# Changing a minibinder against an N-acetyltransferase domain-containing protein

The target is an N-acetyltransferase domain-containing protein from Pseudomonadota.

Target sequence: MQIRQINASSTLSIRHQVLWPNKPIEFCKVDEDELGVHFGAFKNEQLVCVASVFITASNARLRKFATLPQEQGKGIGSAMIRHIIEYLTQRNIDVFWCDARESAIDFYHKFDMHTEGERFYKSEVAYFKMILSVPKAQR

Starting binder: NNDNEPLTREEEELIEELSRKYGLSLILVRSIVRGLLNLGMTFDEIREFMPEYKKYQDFDEPPRR

Predicted structure:
């Protein structure tokens, strides 16, 4: 399995299949995708997981993190998050964060991400902001 | 699919309307509207699509590991 940076348009197939299979693919576009940094995980040259990171100043937000259903539960998502944190460390980013569904907070705790603030809702779905102070290289 | 063809005046006005109404960039809205027009959607169908898009565009799904 290999994780590498990909173009924004290359994320759309996985975003569509996993997140919104019953909508037009246009539903899966993110505003400012052309300014994002996008990652793909490949298994036998097949794209199986995507994630997008949007950096403003020294803060990086994870968006549209998705793994094909048949490839879930195999550590691919964990490898993706570790790859992203390493990428951000090398770029001296201060903060890595996402809005996580309440059901996913334990997943993010594995990477030393913690809740910031109280539960909030997007429509009727409960979320927490998850945040990491990104490690910095010593001298 | 003719992503390079000029849009009509009415199509450009629709894009500007939706960009302002939902606080979305012109680049994004133009890309969405072109795609939906290529799928054969009418202006009214596109107007109905946009509020649903806006409602869910900030959503992220939980990872399945």
């Amino acid at each position: 399995m290999q994780i590498r940076q990909i173009n924004a348009s290359s994320t759309l197939s996985i975003r569509h299949q996993v997140l919104w299979p019953n909508k037009p693919i246009e539903f899966c576009k993110v505003d400012e995708d052309e300014l994002g940094v996008h990652f793909g995980a490949f298994k036998n040259e097949q794209l199986v997981c995507v994630a997008s990171v949007f950096i403003t100043a020294s803060n990086a937000r994870l968006r549209k993190f998705a793994t094909l259903p048949q490839e879930q539960g195999k550590g691919i998502g964990s490898a993706m998050i570790r790859h992203i944190i390493e990428y951000l460390t090398q770029r001296n980013i201060d903060v890595f964060w996402c809005d996580a569904r309440e059901s996913a907070i334990d997943f993010y705790h594995k990477f030393d991400m913690h809740t910031e603030g109280e539960r909030f809702y997007k429509s009727e779905v409960a979320y927490f902001k998850m945040i990491l102070s990104v490690p910095k290289a010593q001298r | 699919n003719n992503d390079n063809e000029p849009l009509t005046r009415e199509e450009e006005e629709l894009i500007e309307e939706l960009s302002r109404k939902y606080g979305l960039s012109l680049i994004l809205v133009r890309s969405i509207v072109r795609g939906l027009l290529n799928l054969g959607m009418t202006f009214d169908e596109i107007r109905e699509f946009m509020p649903e898009y806006k409602k869910y565009q900030d959503f992220d799904e939980p990872p399945r590991r």

All structures and binding outcomes here are computed predictions, untested by experiment.

## Step 1: D60Q

Binder Asp60, in the C-terminal loop, forms a salt bridge with target Arg63 and hydrogen bonds with target Lys64, Arg101 and Tyr127. We flag D60Q as probably binding far more loosely than the starting design, which remains the running best.

Gln60 keeps only the bond to the Lys64 backbone, and binder Phe59 loses its backbone bond to Arg63. The negative charge likely anchors this stretch of loop.

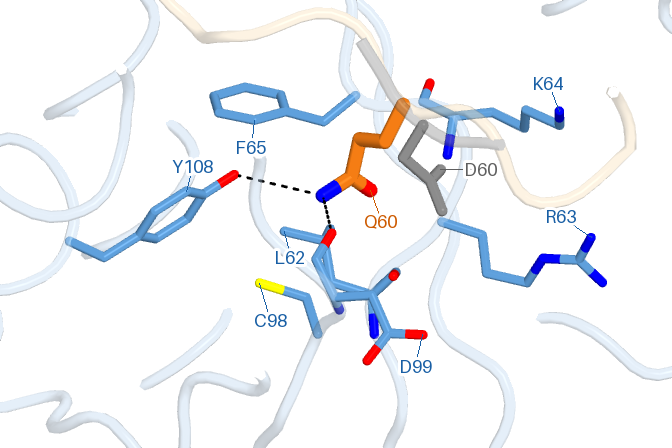
D60Q, with the old side chain gray, the new one orange and target residues, including Arg63 and Lys64, blue. Dashes in these pictures mark polar contacts in a single prediction; the description keeps to bonds found in a majority of the models.

## Step 2: G23H and L28R

Binder Gly23 sits in a loop without steady target contact, while Leu28 in helix 2 rests against target Asp31. The variant with G23H and L28R has far lower predicted affinity than the running best, and neither change is kept.

The binder cannot be placed reliably on the target, and this step alone cannot separate the two changes.

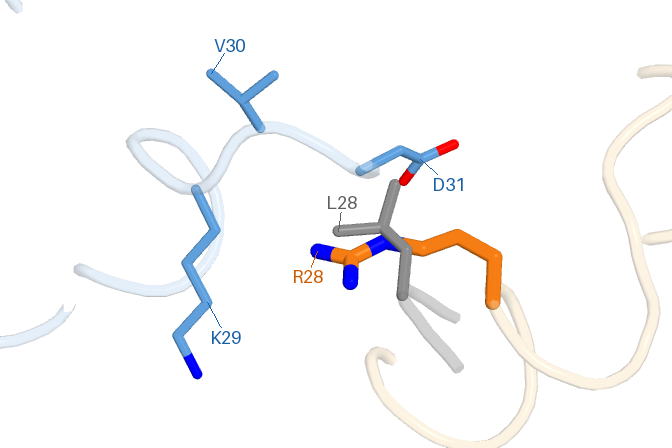
L28R with target Lys29, Val30 and Asp31.

## Step 3: F59D

Binder Phe59, in the C-terminal loop, lies against target Lys122 and Val125, and its backbone bonds to target Arg63 and Lys64. In the F59D variant, predicted recognition of the target is far poorer, so Phe59 stays.

Asp59 keeps Lys64 and Lys122 and bonds to target Ser123, but loses Val125 and Arg63. Binder Asp60 gains a salt bridge with Lys64. The new polar contacts apparently cannot replace the ring's broad nonpolar surface.

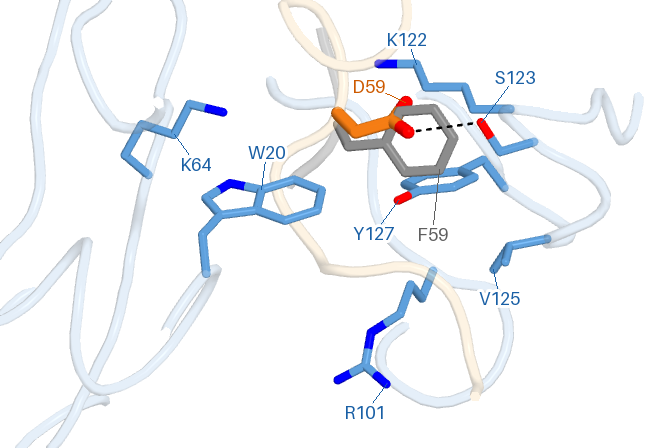
F59D with target Lys64, Lys122, Ser123 and Val125.

## Step 4: L28R

Binder Leu28, which touches target Asp31, now changes alone. For the L28R variant, binding probably deteriorates sharply, and the running best stands.

No dependable bound arrangement emerges, so L28R is damaging even without G23H. Arginine might seem a natural partner for aspartate, but its long, charged side chain may not fit the space leucine fills.

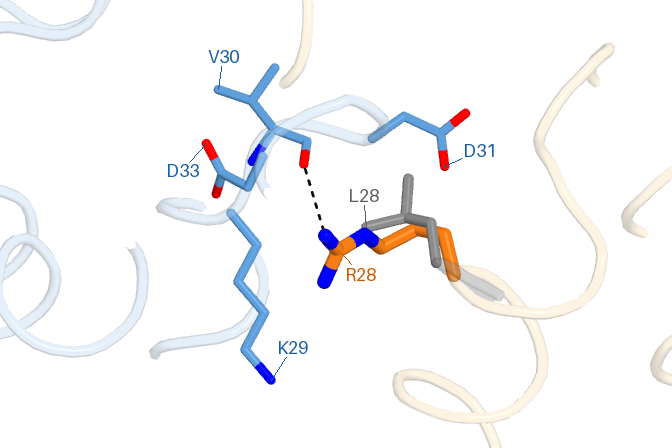
L28R with target Lys29, Val30, Asp31 and Asp33.

## Step 5: F59Q

A neutral amide replaces the binder's Phe59 ring, which contacts target Lys122 and Val125. With F59Q installed, the design is expected to be an inferior binder and is set aside.

Gln59 bonds to the Lys122 backbone and keeps target Lys64, but loses the ring's packing and the bond to target Arg63. Binder Tyr56 reaches target Ser123, and binder Asp60 pairs with Lys64. Losing the ring again seems costly. The penalty is smaller than with aspartate, perhaps because glutamine adds no charge to an already acidic stretch.

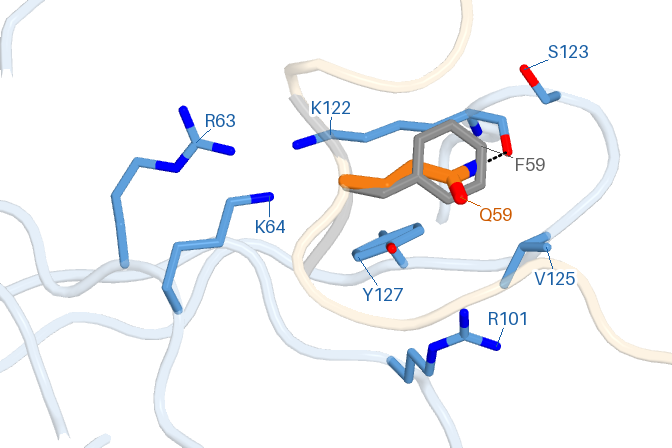
F59Q with target Arg63, Lys64, Lys122 and Val125.

## Step 6: D60W

Tryptophan replaces binder Asp60, the salt-bridge partner of target Arg63. The call on D60W is far worse predicted binding, so Asp60 stays.

The binder's position becomes uncertain. Loss of the charge is a plausible cause, as with glutamine, and the bulky ring may also crowd the site.

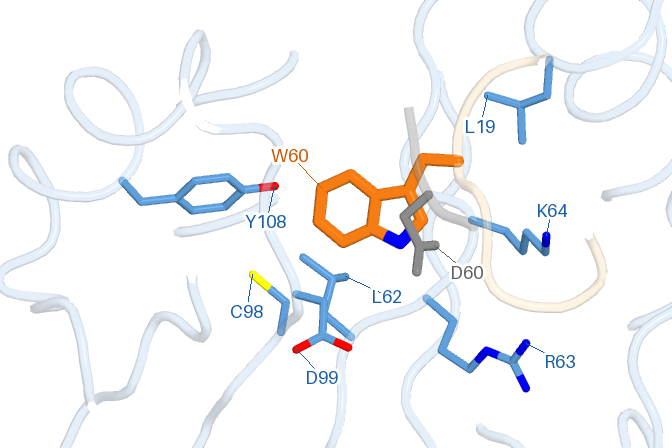
D60W with target Leu19, Arg63, Lys64 and Tyr108.

## Step 7: I27R

Binder Ile27, in helix 2, has no lasting contact with the target. We flag I27R as probably binding more tightly than the running best, and it is carried forward.

Arg27 lies against target Glu34 and forms a salt bridge with it. The gain likely comes from reaching an unused acidic partner without giving up an existing contact at this position.

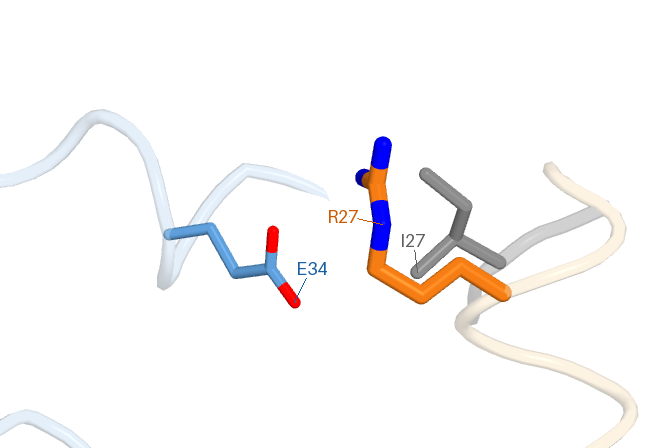
I27R with target Glu34.

## Step 8: E52D

Binder Glu52, in helix 3, forms a salt bridge with target Lys23 and leans on target Phe27. The E52D variant has far lower predicted affinity than the running best and is dropped.

There is no trustworthy placement to inspect. Aspartate keeps the charge but is one methylene shorter, which suggests that reach matters here.

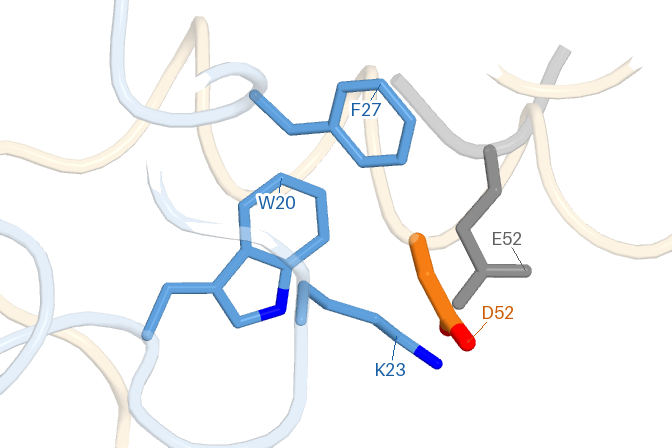
E52D with target Trp20, Lys23 and Phe27.

## Step 9: D60A

In the running best, binder Asp60 pairs with target Arg63, touches and bonds to target Lys64, and makes a backbone bond to target Trp20. In the D60A variant, modelled recognition is much poorer, and the change is discarded.

Ala60 has only a backbone bond to target Tyr108. Binder Phe59 and Pro62 lose backbone bonds to target Arg63 and Arg101, respectively. Small, polar and bulky replacements all fare badly, which points to the carboxylate itself.

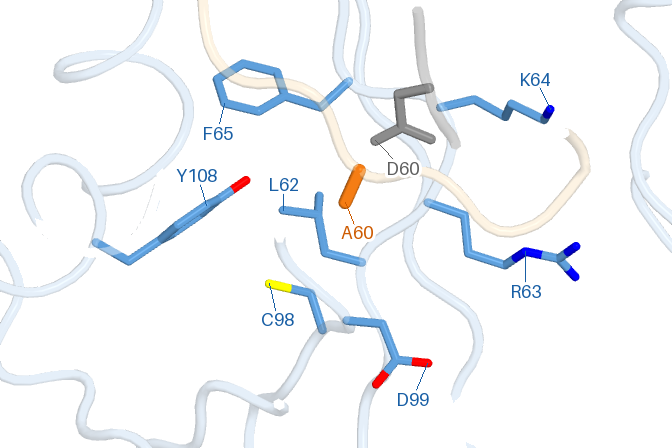
D60A, with the old binder laid onto the new pose, near target Arg63, Lys64 and Tyr108.

## Step 10: F59D

With Arg27 now in the binder, Phe59 rests on target Lys122 and Ser123, its backbone still bonding to target Arg63 and Lys64. For this F59D variant, binding probably deteriorates greatly, so the running best holds.

Asp59 retains the Lys64 bond and adds one to target Tyr127, but the packing and the Arg63 bond disappear. As in step 3, a hydrogen bond seems a poor trade for the ring.

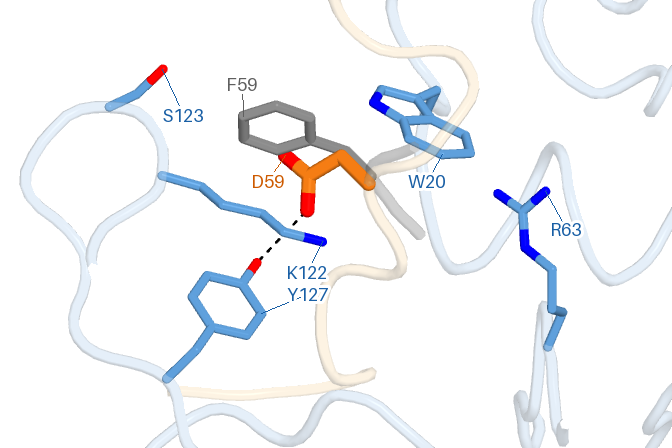
F59D with target Arg63, Lys122, Ser123 and Tyr127.

## Step 11: L28V and Q57A

Binder Leu28 contacts target Asp31, and binder Gln57, in the C-terminal loop, bonds through its backbone to target Arg63. With L28V and Q57A installed, we expect a far inferior binder and keep neither.

The complex is too uncertain to assign contacts. Valine may fall short of Asp31, or alanine may alter the loop's shape, but neither change can be singled out.

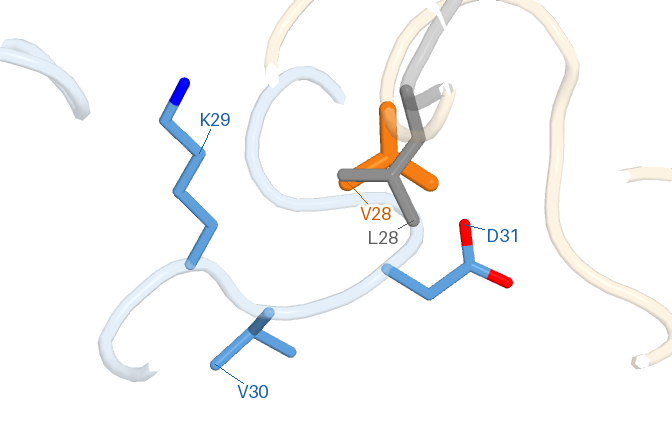
L28V with target Lys29, Val30 and Asp31.

## Step 12: F49Y

Binder Phe49, in helix 3, nestles against target Pro24, Glu26 and Phe27. For F49Y, the computed call is far worse binding, and Phe49 remains.

No convincing binding position is found. Tyrosine adds only a hydroxyl, so this patch may lack either room or a hydrogen-bond partner for it.

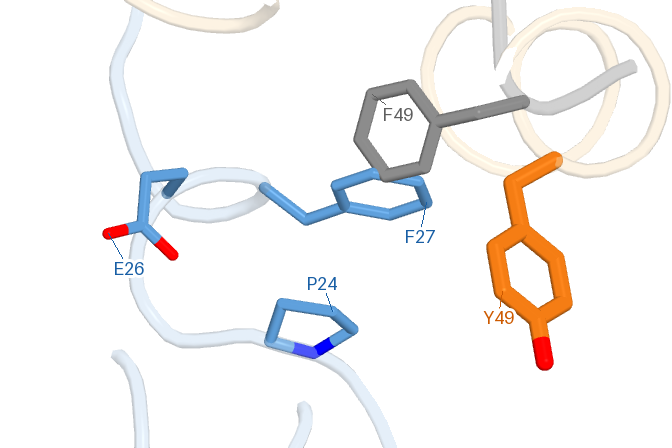
F49Y with target Pro24, Glu26 and Phe27.

## Step 13: L28W and R64E

Binder Leu28 touches target Asp31, while binder Arg64, near the chain's end, sits close to the like charge of target Arg101. We flag L28W with R64E as probably binding much more loosely than the running best, which stays.

The binder has no reliable placement. Reversing the charge could relieve repulsion while tryptophan crowds the helix contact, but their separate effects are unknown.

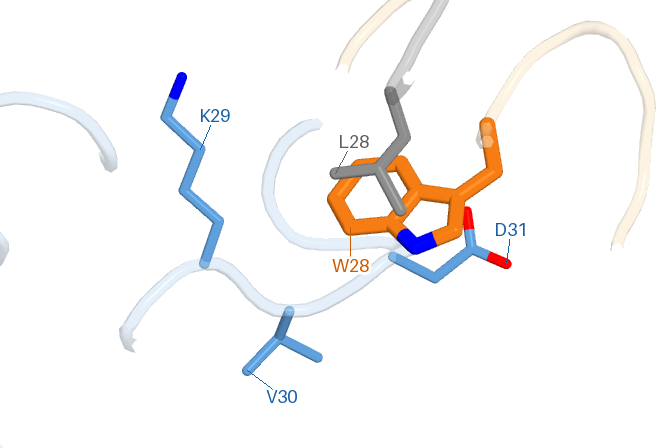
L28W with target Lys29, Val30 and Asp31.

## Step 14: Y53I

Binder Tyr53, in helix 3, presses against target Phe27 and hydrogen bonds to the backbone of target Lys29. The Y53I variant has much lower computed affinity than the running best and is not kept.

Ile53 still touches Phe27 but lacks the bond, and the binder shifts. Binder Gln57 gains bonds to the target backbone at Lys29 and Asp31, and binder Phe59 meets target Trp20. However, binder Phe49 leaves target Glu26, and binder Asp58 loses its salt bridge with target Arg61. Tyrosine probably helps align the binder.

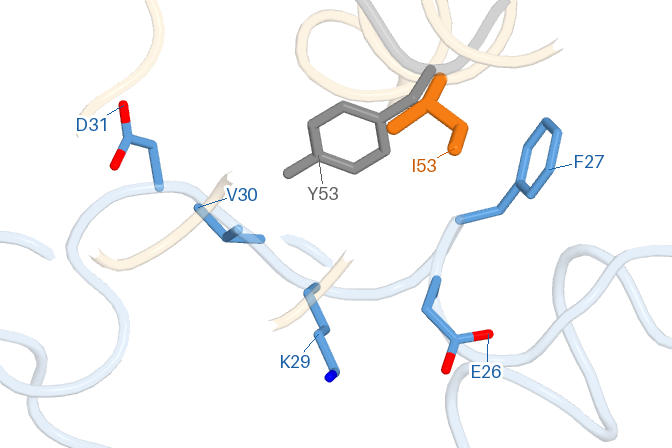
Y53I with target Phe27, Lys29 and Asp31.

## Step 15: Y53L

Leucine now replaces binder Tyr53, the partner of target Phe27 and Lys29. In the Y53L variant, predicted recognition is far poorer, so Tyr53 stays.

Leu53 keeps only Phe27, and the binder moves again. Helix 2 picks up contacts with Phe27 and Lys29, but binder Phe49 loses target Pro24 and Glu26, and binder Glu52 loses target Lys23. Both aliphatic replacements suggest that hydrophobicity alone cannot stand in for the ring and its hydroxyl.

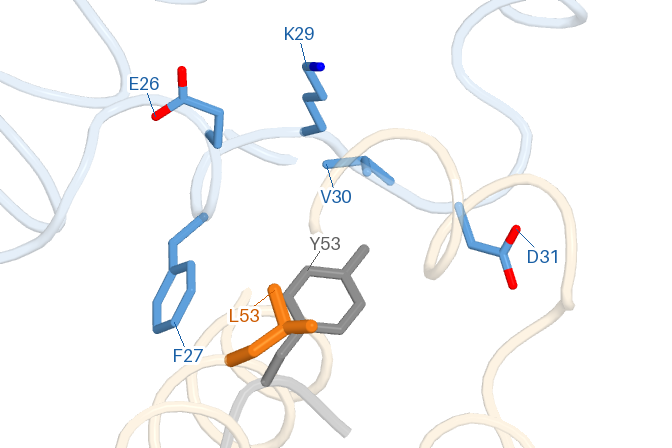
Y53L with target Glu26, Phe27 and Lys29.

## Step 16: N38R

Binder Asn38, in helix 2, makes no persistent target contact. For the N38R variant, binding probably improves, and the change joins I27R in the running best.

Arg38 has no steady partner either, so contacts do not explain the gain. Arginine's greater preference for helices is one possibility.

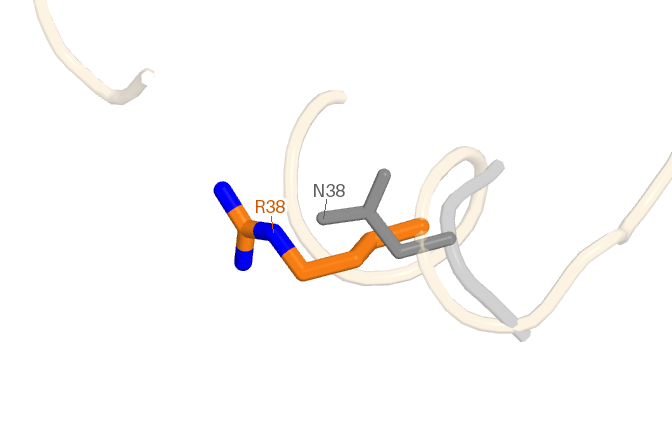
N38R, with no target residue close enough to be drawn.

## Step 17: T42S and P51K

Binder Thr42 lies in a loop and Pro51 in helix 3, neither steadily touching the target. With T42S and P51K installed, the design is expected to be a superior binder, and both enter the running best.

Neither new residue engages the target steadily, so contacts offer no explanation. Removing proline might stabilize the helix carrying Phe49, Glu52 and Tyr53, but the credit belongs to the pair.

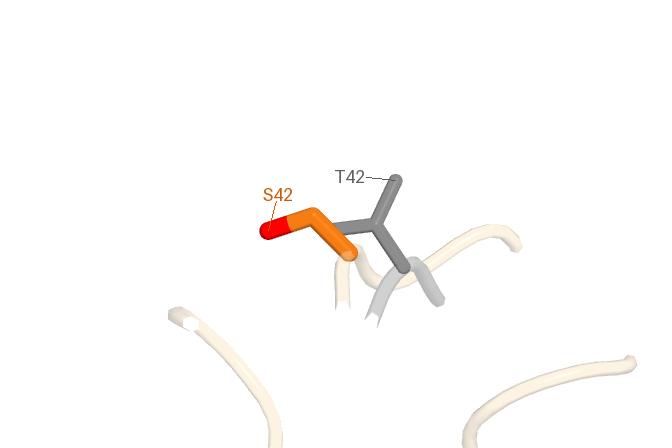
T42S, with no target residue near enough to be shown.

## The resulting design

The overall best carries I27R, N38R, T42S and P51K. It is predicted to bind far better than the start, with a confidently modelled interface.

Final binder: NNDNEPLTREEEELIEELSRKYGLSLRLVRSIVRGLLRLGMSFDEIREFMKEYKKYQDFDEPPRR

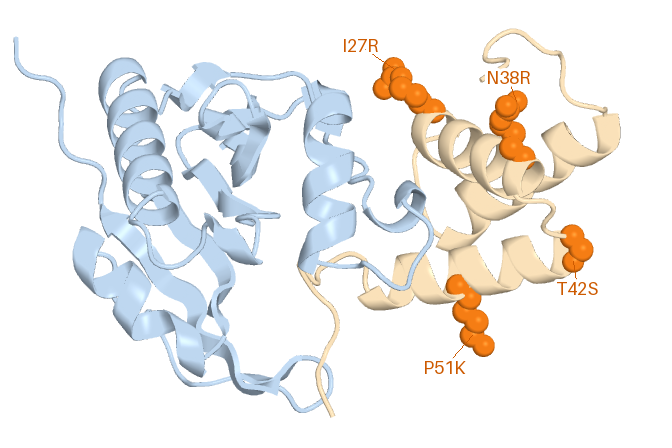
The whole final complex, with the target pale blue, the binder pale orange and side chains that differ from the start as orange spheres.

## What this target wants from a binder

The predictions favor an acidic binder loop facing the target's basic residues: Asp58 with target Arg61 and Lys122, Asp60 with target Arg63, and Glu61 with target Arg101. Within that loop, they prefer phenylalanine at 59 to either polar replacement tried.

Against the target stretch from Lys23 to Asp31, they favor keeping binder Leu28, the plain ring of Phe49, the full reach of Glu52 and the hydrogen-bonding ring of Tyr53. Binder Ser25, Ser31, Ile32, Leu36, Leu39 and Tyr56 also contact this stretch, though no step tests them.

The predicted gains come from binder positions that start without steady contacts: arginine at 27 to reach target Glu34, arginine at 38, and Ser42 together with Lys51. The predictions argue against removing the charge at binder position 60, the rings at 53 and 59, or placing arginine at 28. Even changes as conservative as E52D and F49Y are strongly disfavored.